Q: The target is subunit IIA of a PTS sugar transporter from Lactobacillales: MNLKQAFIENDSIRLGLSADTWQEAVQLAVQPLIDSGAVTSAYYDAIIASTEKYGPYYVLMPGMAMPHAEEGRGVTRNAFALVTLTKAVTFSAGKEVSFLLTLAATDPSIHTTVAIP

The starting nanobody, numbered sequentially along its chain, is: EVQLVESGGGLVQTGGSLRLSCTASGSIDDLIFLGWYRQVPGTQYELVAGIFIGDKIHYEDSVKGRFTISRDNAKNTLYLQMNSLKPEDTGMYYCAGLDLDSFPSSWGQGTQVTVSS

Co-folded model of the target and the binder:
Amino acid sequence: MNLKQAFIENDSIRLGLSADTWQEAVQLAVQPLIDSGAVTSAYYDAIIASTEKYGPYYVLMPGMAMPHAEEGRGVTRNAFALVTLTKAVTFSAGKEVSFLLTLAATDPSIHTTVAIP
Amino acid sequence: EVQLVESGGGLVQTGGSLRLSCTASGSIDDLIFLGWYRQVPGTQYELVAGIFIGDKIHYEDSVKGRFTISRDNAKNTLYLQMNSLKPEDTGMYYCAGLDLDSFPSSWGQGTQVTVSS
């Protein structure tokens, strides 16, 4: 899988967006993939559900999250999207996020490798 | 696993310049993210500047126009040119990277930047 090619071909990089809640931030982060057809809105719902179940396990670095669900429901093909926010949005446990890299993979093992560290 | 080593920090007067370097133990060509964080005493880590996949560059608002991030893939090295330094730029600067094969993220040990008034 060529990550650079996947980003370039899918027009999946959106910078300087705004969100008031973490749910809005996740929606913005998934939207490029919905727009390209790489995922359906079911994947957004799955990410929300996983976040509510486990907390924001996908905050991998200060200020940066990699939203993904514990399973790839609604994923049609492998894809990534990058969204940046002009102001950080607070996730639970006081985690601030300004950069969201959305992961969508058709291989279930990728979701489990990343989903629960 | 990519190992990162920072250098180039030091003591400088307000208005001065420093260039930070971060040398990686392996290729940086295909990283999802490679960038500089800083921790100002008593605060959370702050993303100062980053290069995201697709060569998209982000700067924290307070450093825009003063700092320049760049990389040399042949030397596996990331740079931060810091001009017009201010006392509020004082902190420990860390190089950090994210790779799909390396979860969690890789971090250097940091280099101290101190800007005297």
């Amino acid at each position: 899988m060529n990550l650079k090619q996947a980003f370039i071909e899918n027009d999946s990089i959106r910078l300087g967006l705004s969100a008031d809640t973490w749910q809005e931030a996740v929606q913005l982060a998934v939207q490029p993939l919905i727009d390209s057809g790489a995922v359906t809105s079911a994947y957004y719902d799955a990410i929300i559900a996983s976040t509510e179940k486990y907390g924001p396990y996908y905050v991998l670095m200060p200020g940066m999250a990699m939203p993904h669900a514990e399973e790839g429901r609604g994923v049609t093909r492998n894809a990534f999207a990058l969204v940046t926010l002009t102001k950080a949005v607070t996730f639970s446990a006081g985690k601030e996020v300004s950069f969201l890299l959305t992961l969508a993979a058709t291989d279930p093992s990728i979701h489990t490798t990343v989903a629960i560290p | 696993e990519v190992q990162l080593v920072e250098s180039g920090g030091g003591l400088v007067q307000t208005g001065g310049s420093l260039r930070l370097s971060c040398t990686a133990s392996g290729s940086i060509d295909d990283l999802i993210f490679l960038g500089w964080y800083r921790q100002v005493p008593g605060t959370q880590y702050e993303l100062v500047a980053g290069i995201f996949i697709g060569d998209k560059i982000h700067y924290e608002d307070s450093v825009k126009g003063r700092f320049t991030i760049s990389r040399d893939n042949a030397k596996n090295t990331l740079y931060l040119q810091m001009n017009s330094l201010k006392p509020e730029d004082t902190g420990m600067y860390y190089c950090a990277g994210l790779d799909l094969d390396s979860f969690p993220s890789s971090w250097g040990q940091g280099t101290q930047v101190t800007v005297s008034s």

How does it sit?

A: Every structure and outcome here is computed, not measured. Binder F33, Y37 and W107 gather around target M61, while F52 lies against target M64, L82 and F99. In CDR3, binder L100 meets target L3 and F80, and F103 reaches target L60, M66 and V114.

Q: What does K56→I do in the binder's CDR2?

A: It is predicted to improve binding and is kept. Isoleucine retains target I13 and adds L82, a nonpolar patch that probably suits it better than charged lysine. Binder D55 also gains a salt bridge to target K4.

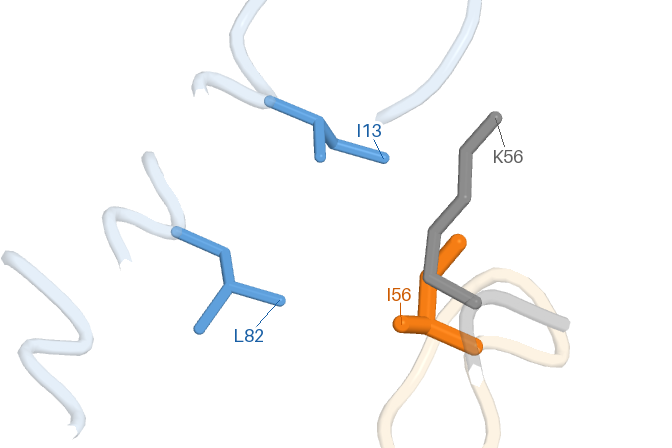
K56→I beside target I13 and L82, with the old side chain gray, the new one orange and the target blue. Only one of the repeated predictions is pictured each time, with dashes for its possible hydrogen bonds; a bond that most other predictions lack is treated as absent in the text.

Q: And F33→I + G97→L?

A: The pair is expected to hurt and is dropped. Residue 33 keeps target M64 but loses M61, which the new leucine only grazes. The missing ring may matter, though neither substitution is isolated.

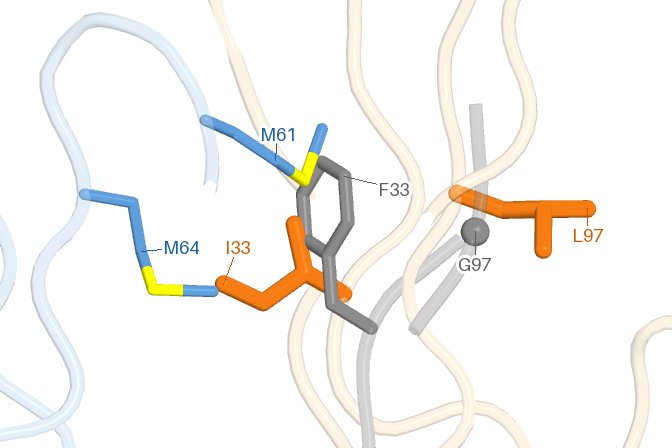
F33→I + G97→L with target M61 and M64.

Q: What about I56→T?

A: Predicted binding is about the same, so isoleucine stays. Threonine holds target L82, while the contact with target I13 and the D55 salt bridge disappear, suggesting neither is essential.

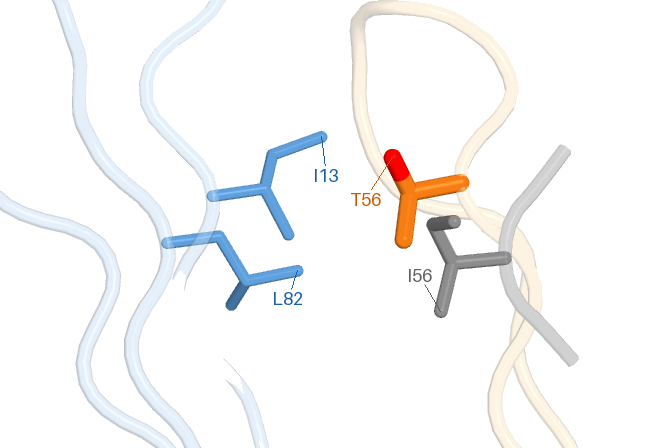
I56→T with target I13 and L82.

Q: How does D30→E + F52→W fare?

A: It is computed to be neutral and is not kept. Tryptophan meets the same target residues as phenylalanine. Binder E30 gains a backbone hydrogen bond with target K4, while D55 loses its salt bridge.

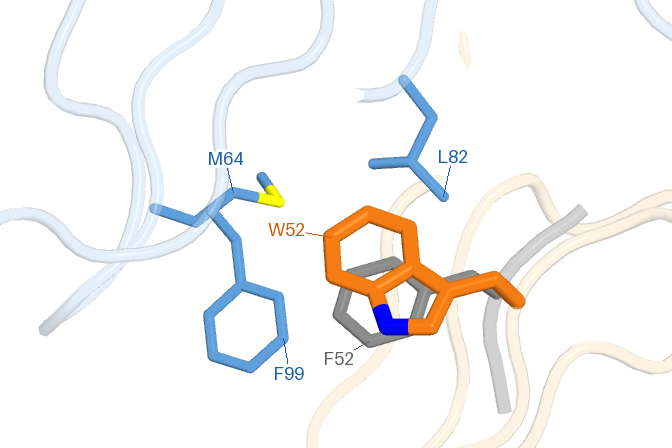
F52→W with target M64, L82 and F99.

Q: And F52→T?

A: The modelled interaction gets weaker, so phenylalanine stays. Threonine loses target M64, L82 and F99, and the pose shifts. It is probably too small and polar to cover that hydrophobic surface.

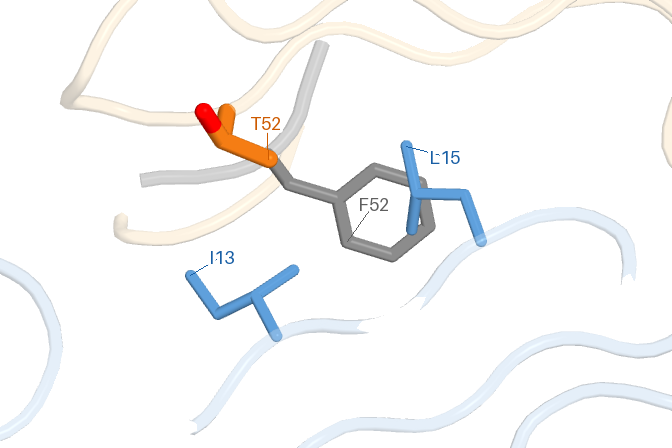
F52→T near target I13 and L15, with the old binder laid onto the new pose.

Q: What happens with L100→Y + S105→T in CDR3?

A: The prediction hardly changes, and neither is adopted. Tyrosine extends from target F80 to target L3 and L103, but binder residues 105 and 107 lose target M61. Gains and losses may cancel.

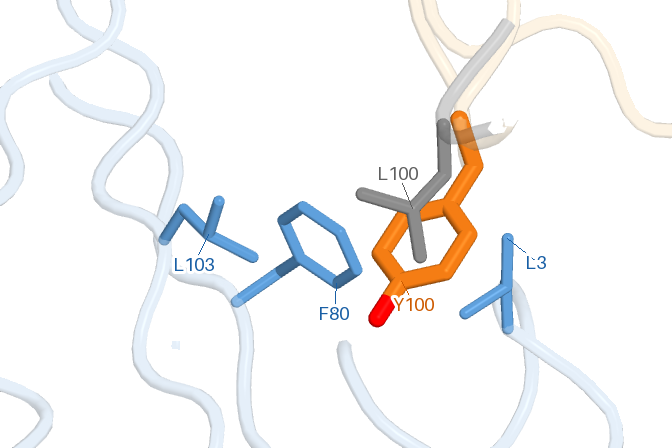
L100→Y with target L3, F80 and L103.

Q: And L100→V + S105→I?

A: This variant is predicted to impair binding greatly and is discarded. Valine keeps target F80 and adds L3; isoleucine keeps target M61 and adds L60. The contacts do not explain the decline.

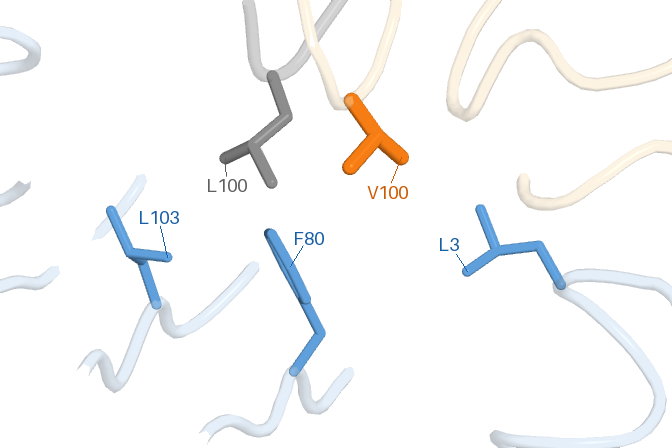
L100→V with target L3, F80 and L103.

Q: What about F52→P + L100→F?

A: It is computed to be unfavorable and is dropped. Proline gives up target M64, and phenylalanine trades target F80 for L3 and A115. Binder Y45 and W107 also lose target P62 and M61, respectively. Proline may distort CDR2, but either substitution could be responsible.

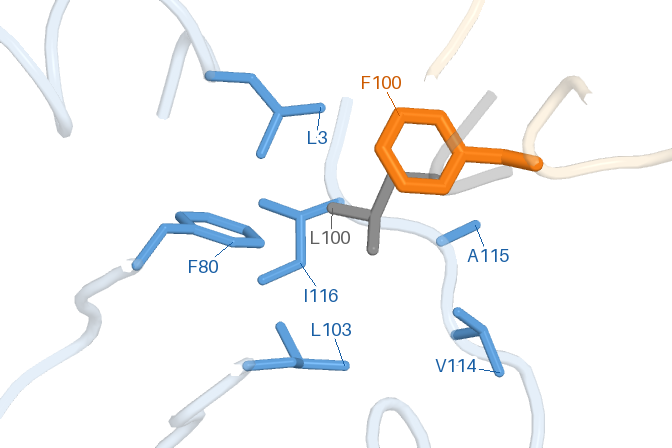
L100→F with target L3, F80, A115 and their neighbors.

Q: How about A96→S + L98→T?

A: These are expected to hurt badly and are not kept. Before, A96 brushes target M61 and L98 rests against target L60; afterward, the binder cannot be placed reliably. Polar hydroxyls may suit this greasy region poorly.

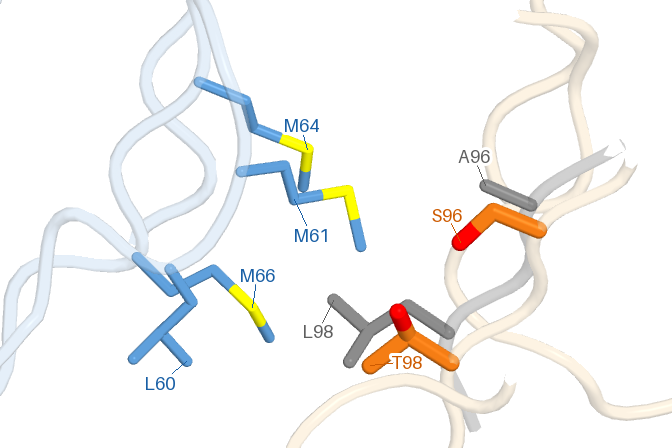
A96→S + L98→T with target L60, M61, M64 and M66.

Q: What comes of G54→L + F103→L?

A: The pair is predicted to boost binding and joins the best design so far. Where glycine only skims target K4, leucine reaches target K4, F7, I8 and I13. Binder L103 retains target M66 and V114 but loses L60, and the D55 salt bridge goes. Added hydrophobic burial at 54 is a plausible cause, though not an isolated one.

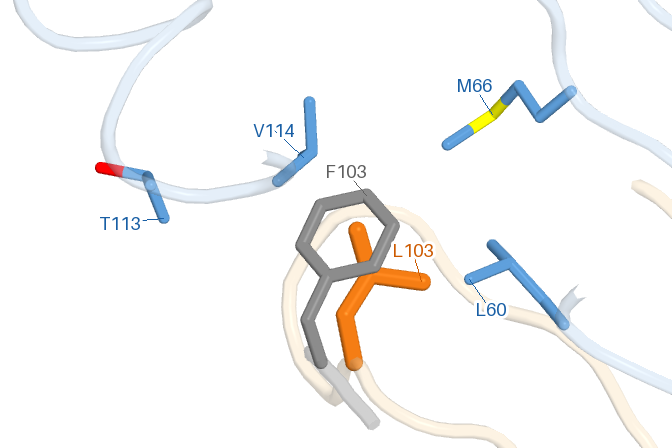
F103→L with target L60, M66, T113 and V114.

Q: And L100→G?

A: The modelled interaction gets much weaker, so leucine stays. Glycine has no side chain to meet target F80, and it may also loosen CDR3.

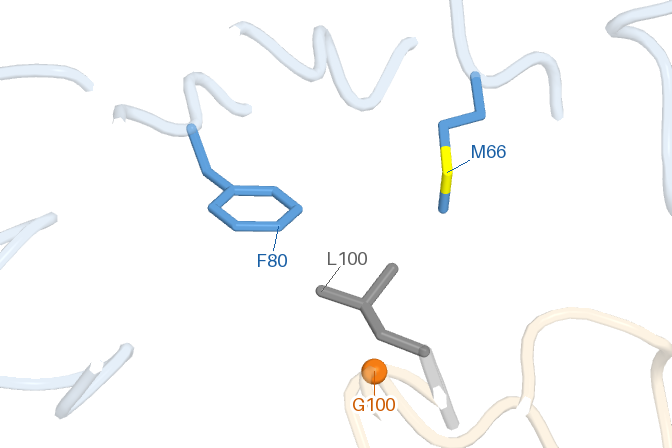
L100→G with target M66 and F80.

Q: What does H58→N + L100→V do?

A: It is predicted to diminish binding and is set aside. Residue 58 still meets target F99, but valine loses target F80 and only brushes L3. Binder F52 also loses target L82, so looser hydrophobic packing may be the cost.

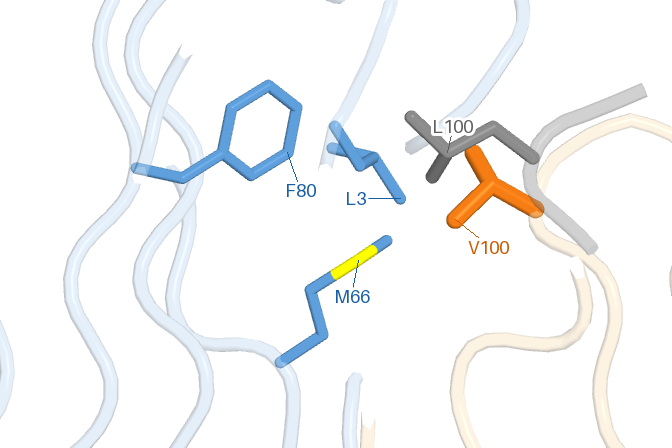
L100→V with target L3, M66 and F80.

Q: And F52→K + L98→F?

A: This is computed to be highly unfavorable and is rejected. Beforehand, F52 covers target M64, L82 and F99, while L98 makes only glancing contacts; the variant has no dependable pose. Burying lysine's charge is probably costly, though the bulkier residue 98 could contribute.

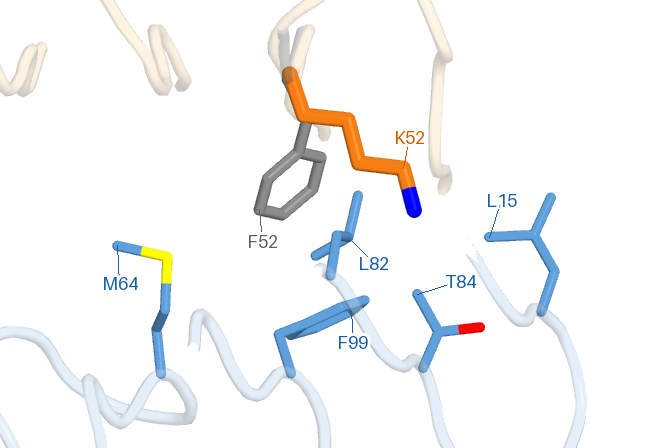
F52→K laid onto the earlier design's pose, with target L15, M64, L82, T84 and F99.

Q: How does L98→M + S105→I fare?

A: It is expected to hurt, and neither is retained. Methionine turns a light touch on target M64 into steady contact, but residue 105 loses target M61, which may outweigh that gain.

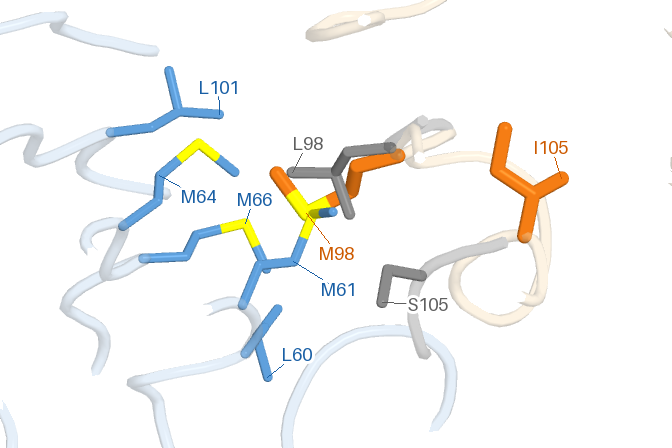
L98→M + S105→I with target L60, M61, M64, M66 and L101.

Q: What about L103→K?

A: It is predicted to diminish binding sharply, so leucine remains. Lysine loses target M66 and V114, the pose shifts, and binder L100 and S105 let go of target F80 and M61. This nonpolar patch appears to tolerate charge poorly.

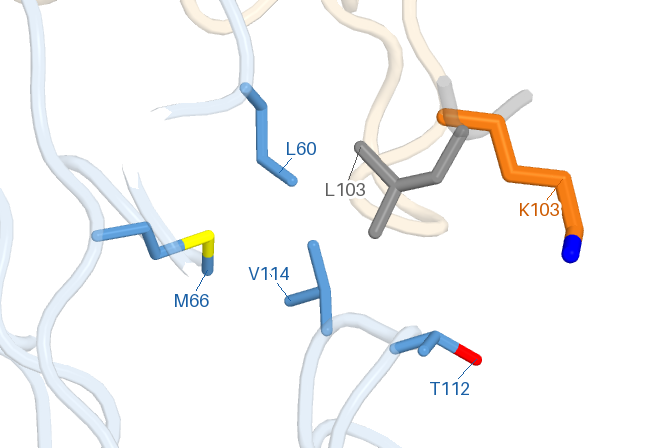
L103→K with target L60, M66, T112 and V114.

Q: And I32→D + H58→N?

A: The modelled interaction gets stronger, and both carry forward. In a shifted pose, asparagine keeps target F99, adds T84 and hydrogen-bonds to the backbone of target L85. Aspartate largely gives up isoleucine's contacts with target L3 and L101. Binder F33 gains target F99, F52 swaps target M64 for F7, and L100 leaves target F80. The new seating and hydrogen bond may explain the gain, but the credit belongs to the pair.

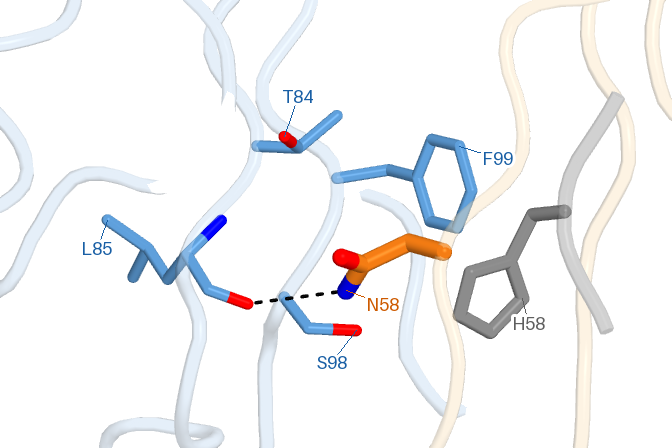
H58→N with target T84, L85, S98 and F99.

Q: What does L100→V do alone on this design?

A: Predicted binding is essentially unchanged, and leucine stays. Both side chains only skim the target around L3 and L101, so shortening this one probably costs little in this pose.

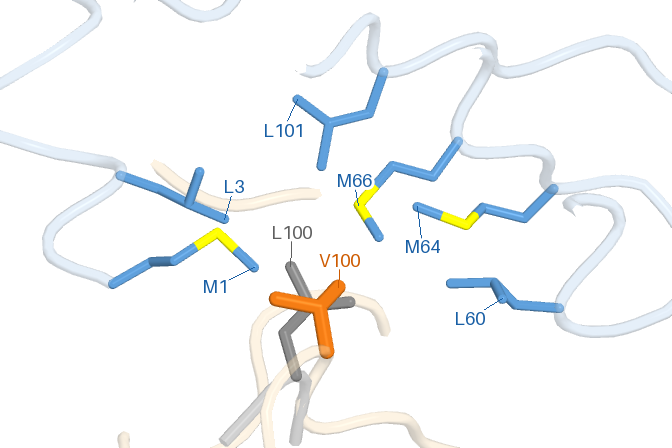
L100→V with target L3, M64, L101 and their neighbors.

Q: How about L34→M + I57→T?

A: The pair is expected to help and is kept. Before and after, residue 34 has no lasting target contact and 57 merely grazes target F99. Binder D32 settles against target L3, while Y45 loses target P62. These contacts offer no clear explanation.

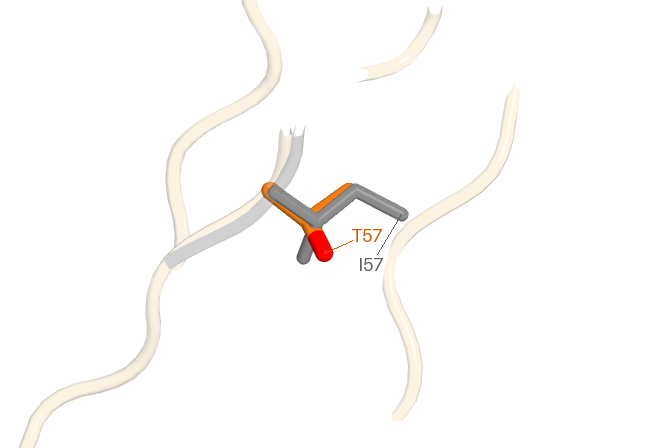
I57→T, with no target residue close enough to be drawn.

Q: And D101→F?

A: It is computed to make little difference, so aspartate stays. Phenylalanine reaches target V114 where aspartate has no steady partner, and binder L100 gains target L101, but D32 loses its hold on target L3. Extra contact need not bring an advantage.

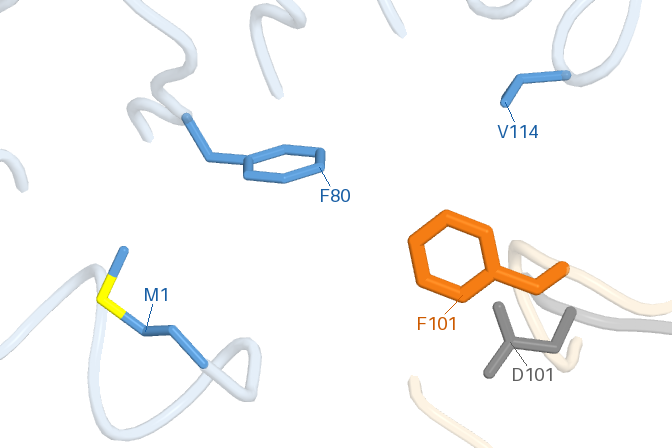
D101→F with target M1, F80 and V114.

Q: Which design is best overall?

A: The one carrying I32→D + L34→M + G54→L + K56→I + I57→T + H58→N + F103→L: EVQLVESGGGLVQTGGSLRLSCTASGSIDDLDFMGWYRQVPGTQYELVAGIFILDITNYEDSVKGRFTISRDNAKNTLYLQMNSLKPEDTGMYYCAGLDLDSLPSSWGQGTQVTVSS

It is predicted to bind far better than the starting design, with a confidently modelled interface.

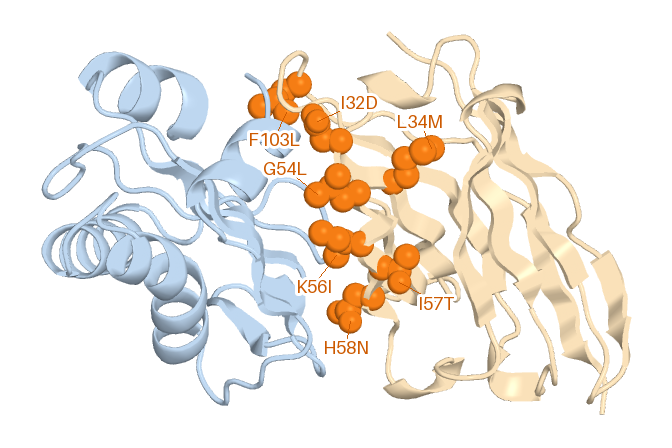
The final complex, with the target pale blue, the binder pale orange and side chains that differ from the start as orange spheres.

Q: What does this target want from a binder?

A: The predictions favor broad hydrophobic coverage with a few hydrogen bonds to the target's backbone. Binder position 52 is best aromatic, facing target L82 and F99. Beside it, aliphatic I53, L54 and I56 cover the surface around target F7 and I13, although threonine also serves at 56. Binder F33, Y37, L98, S105 and W107 surround target M61. Binder Y37, N58 and K64 supply hydrogen bonds to target P62, L85 and T86, respectively, with N58 favored in combination with D32.

They also favor keeping nonpolar side chains at binder 100 and 103, even though neither is a main contact in the final pose. The clearest things to avoid are threonine at 52, glycine at 100 and lysine at 103. Isoleucine at 105, lysine or proline at 52 and replacements for L98 also look risky, though that evidence comes only from paired substitutions.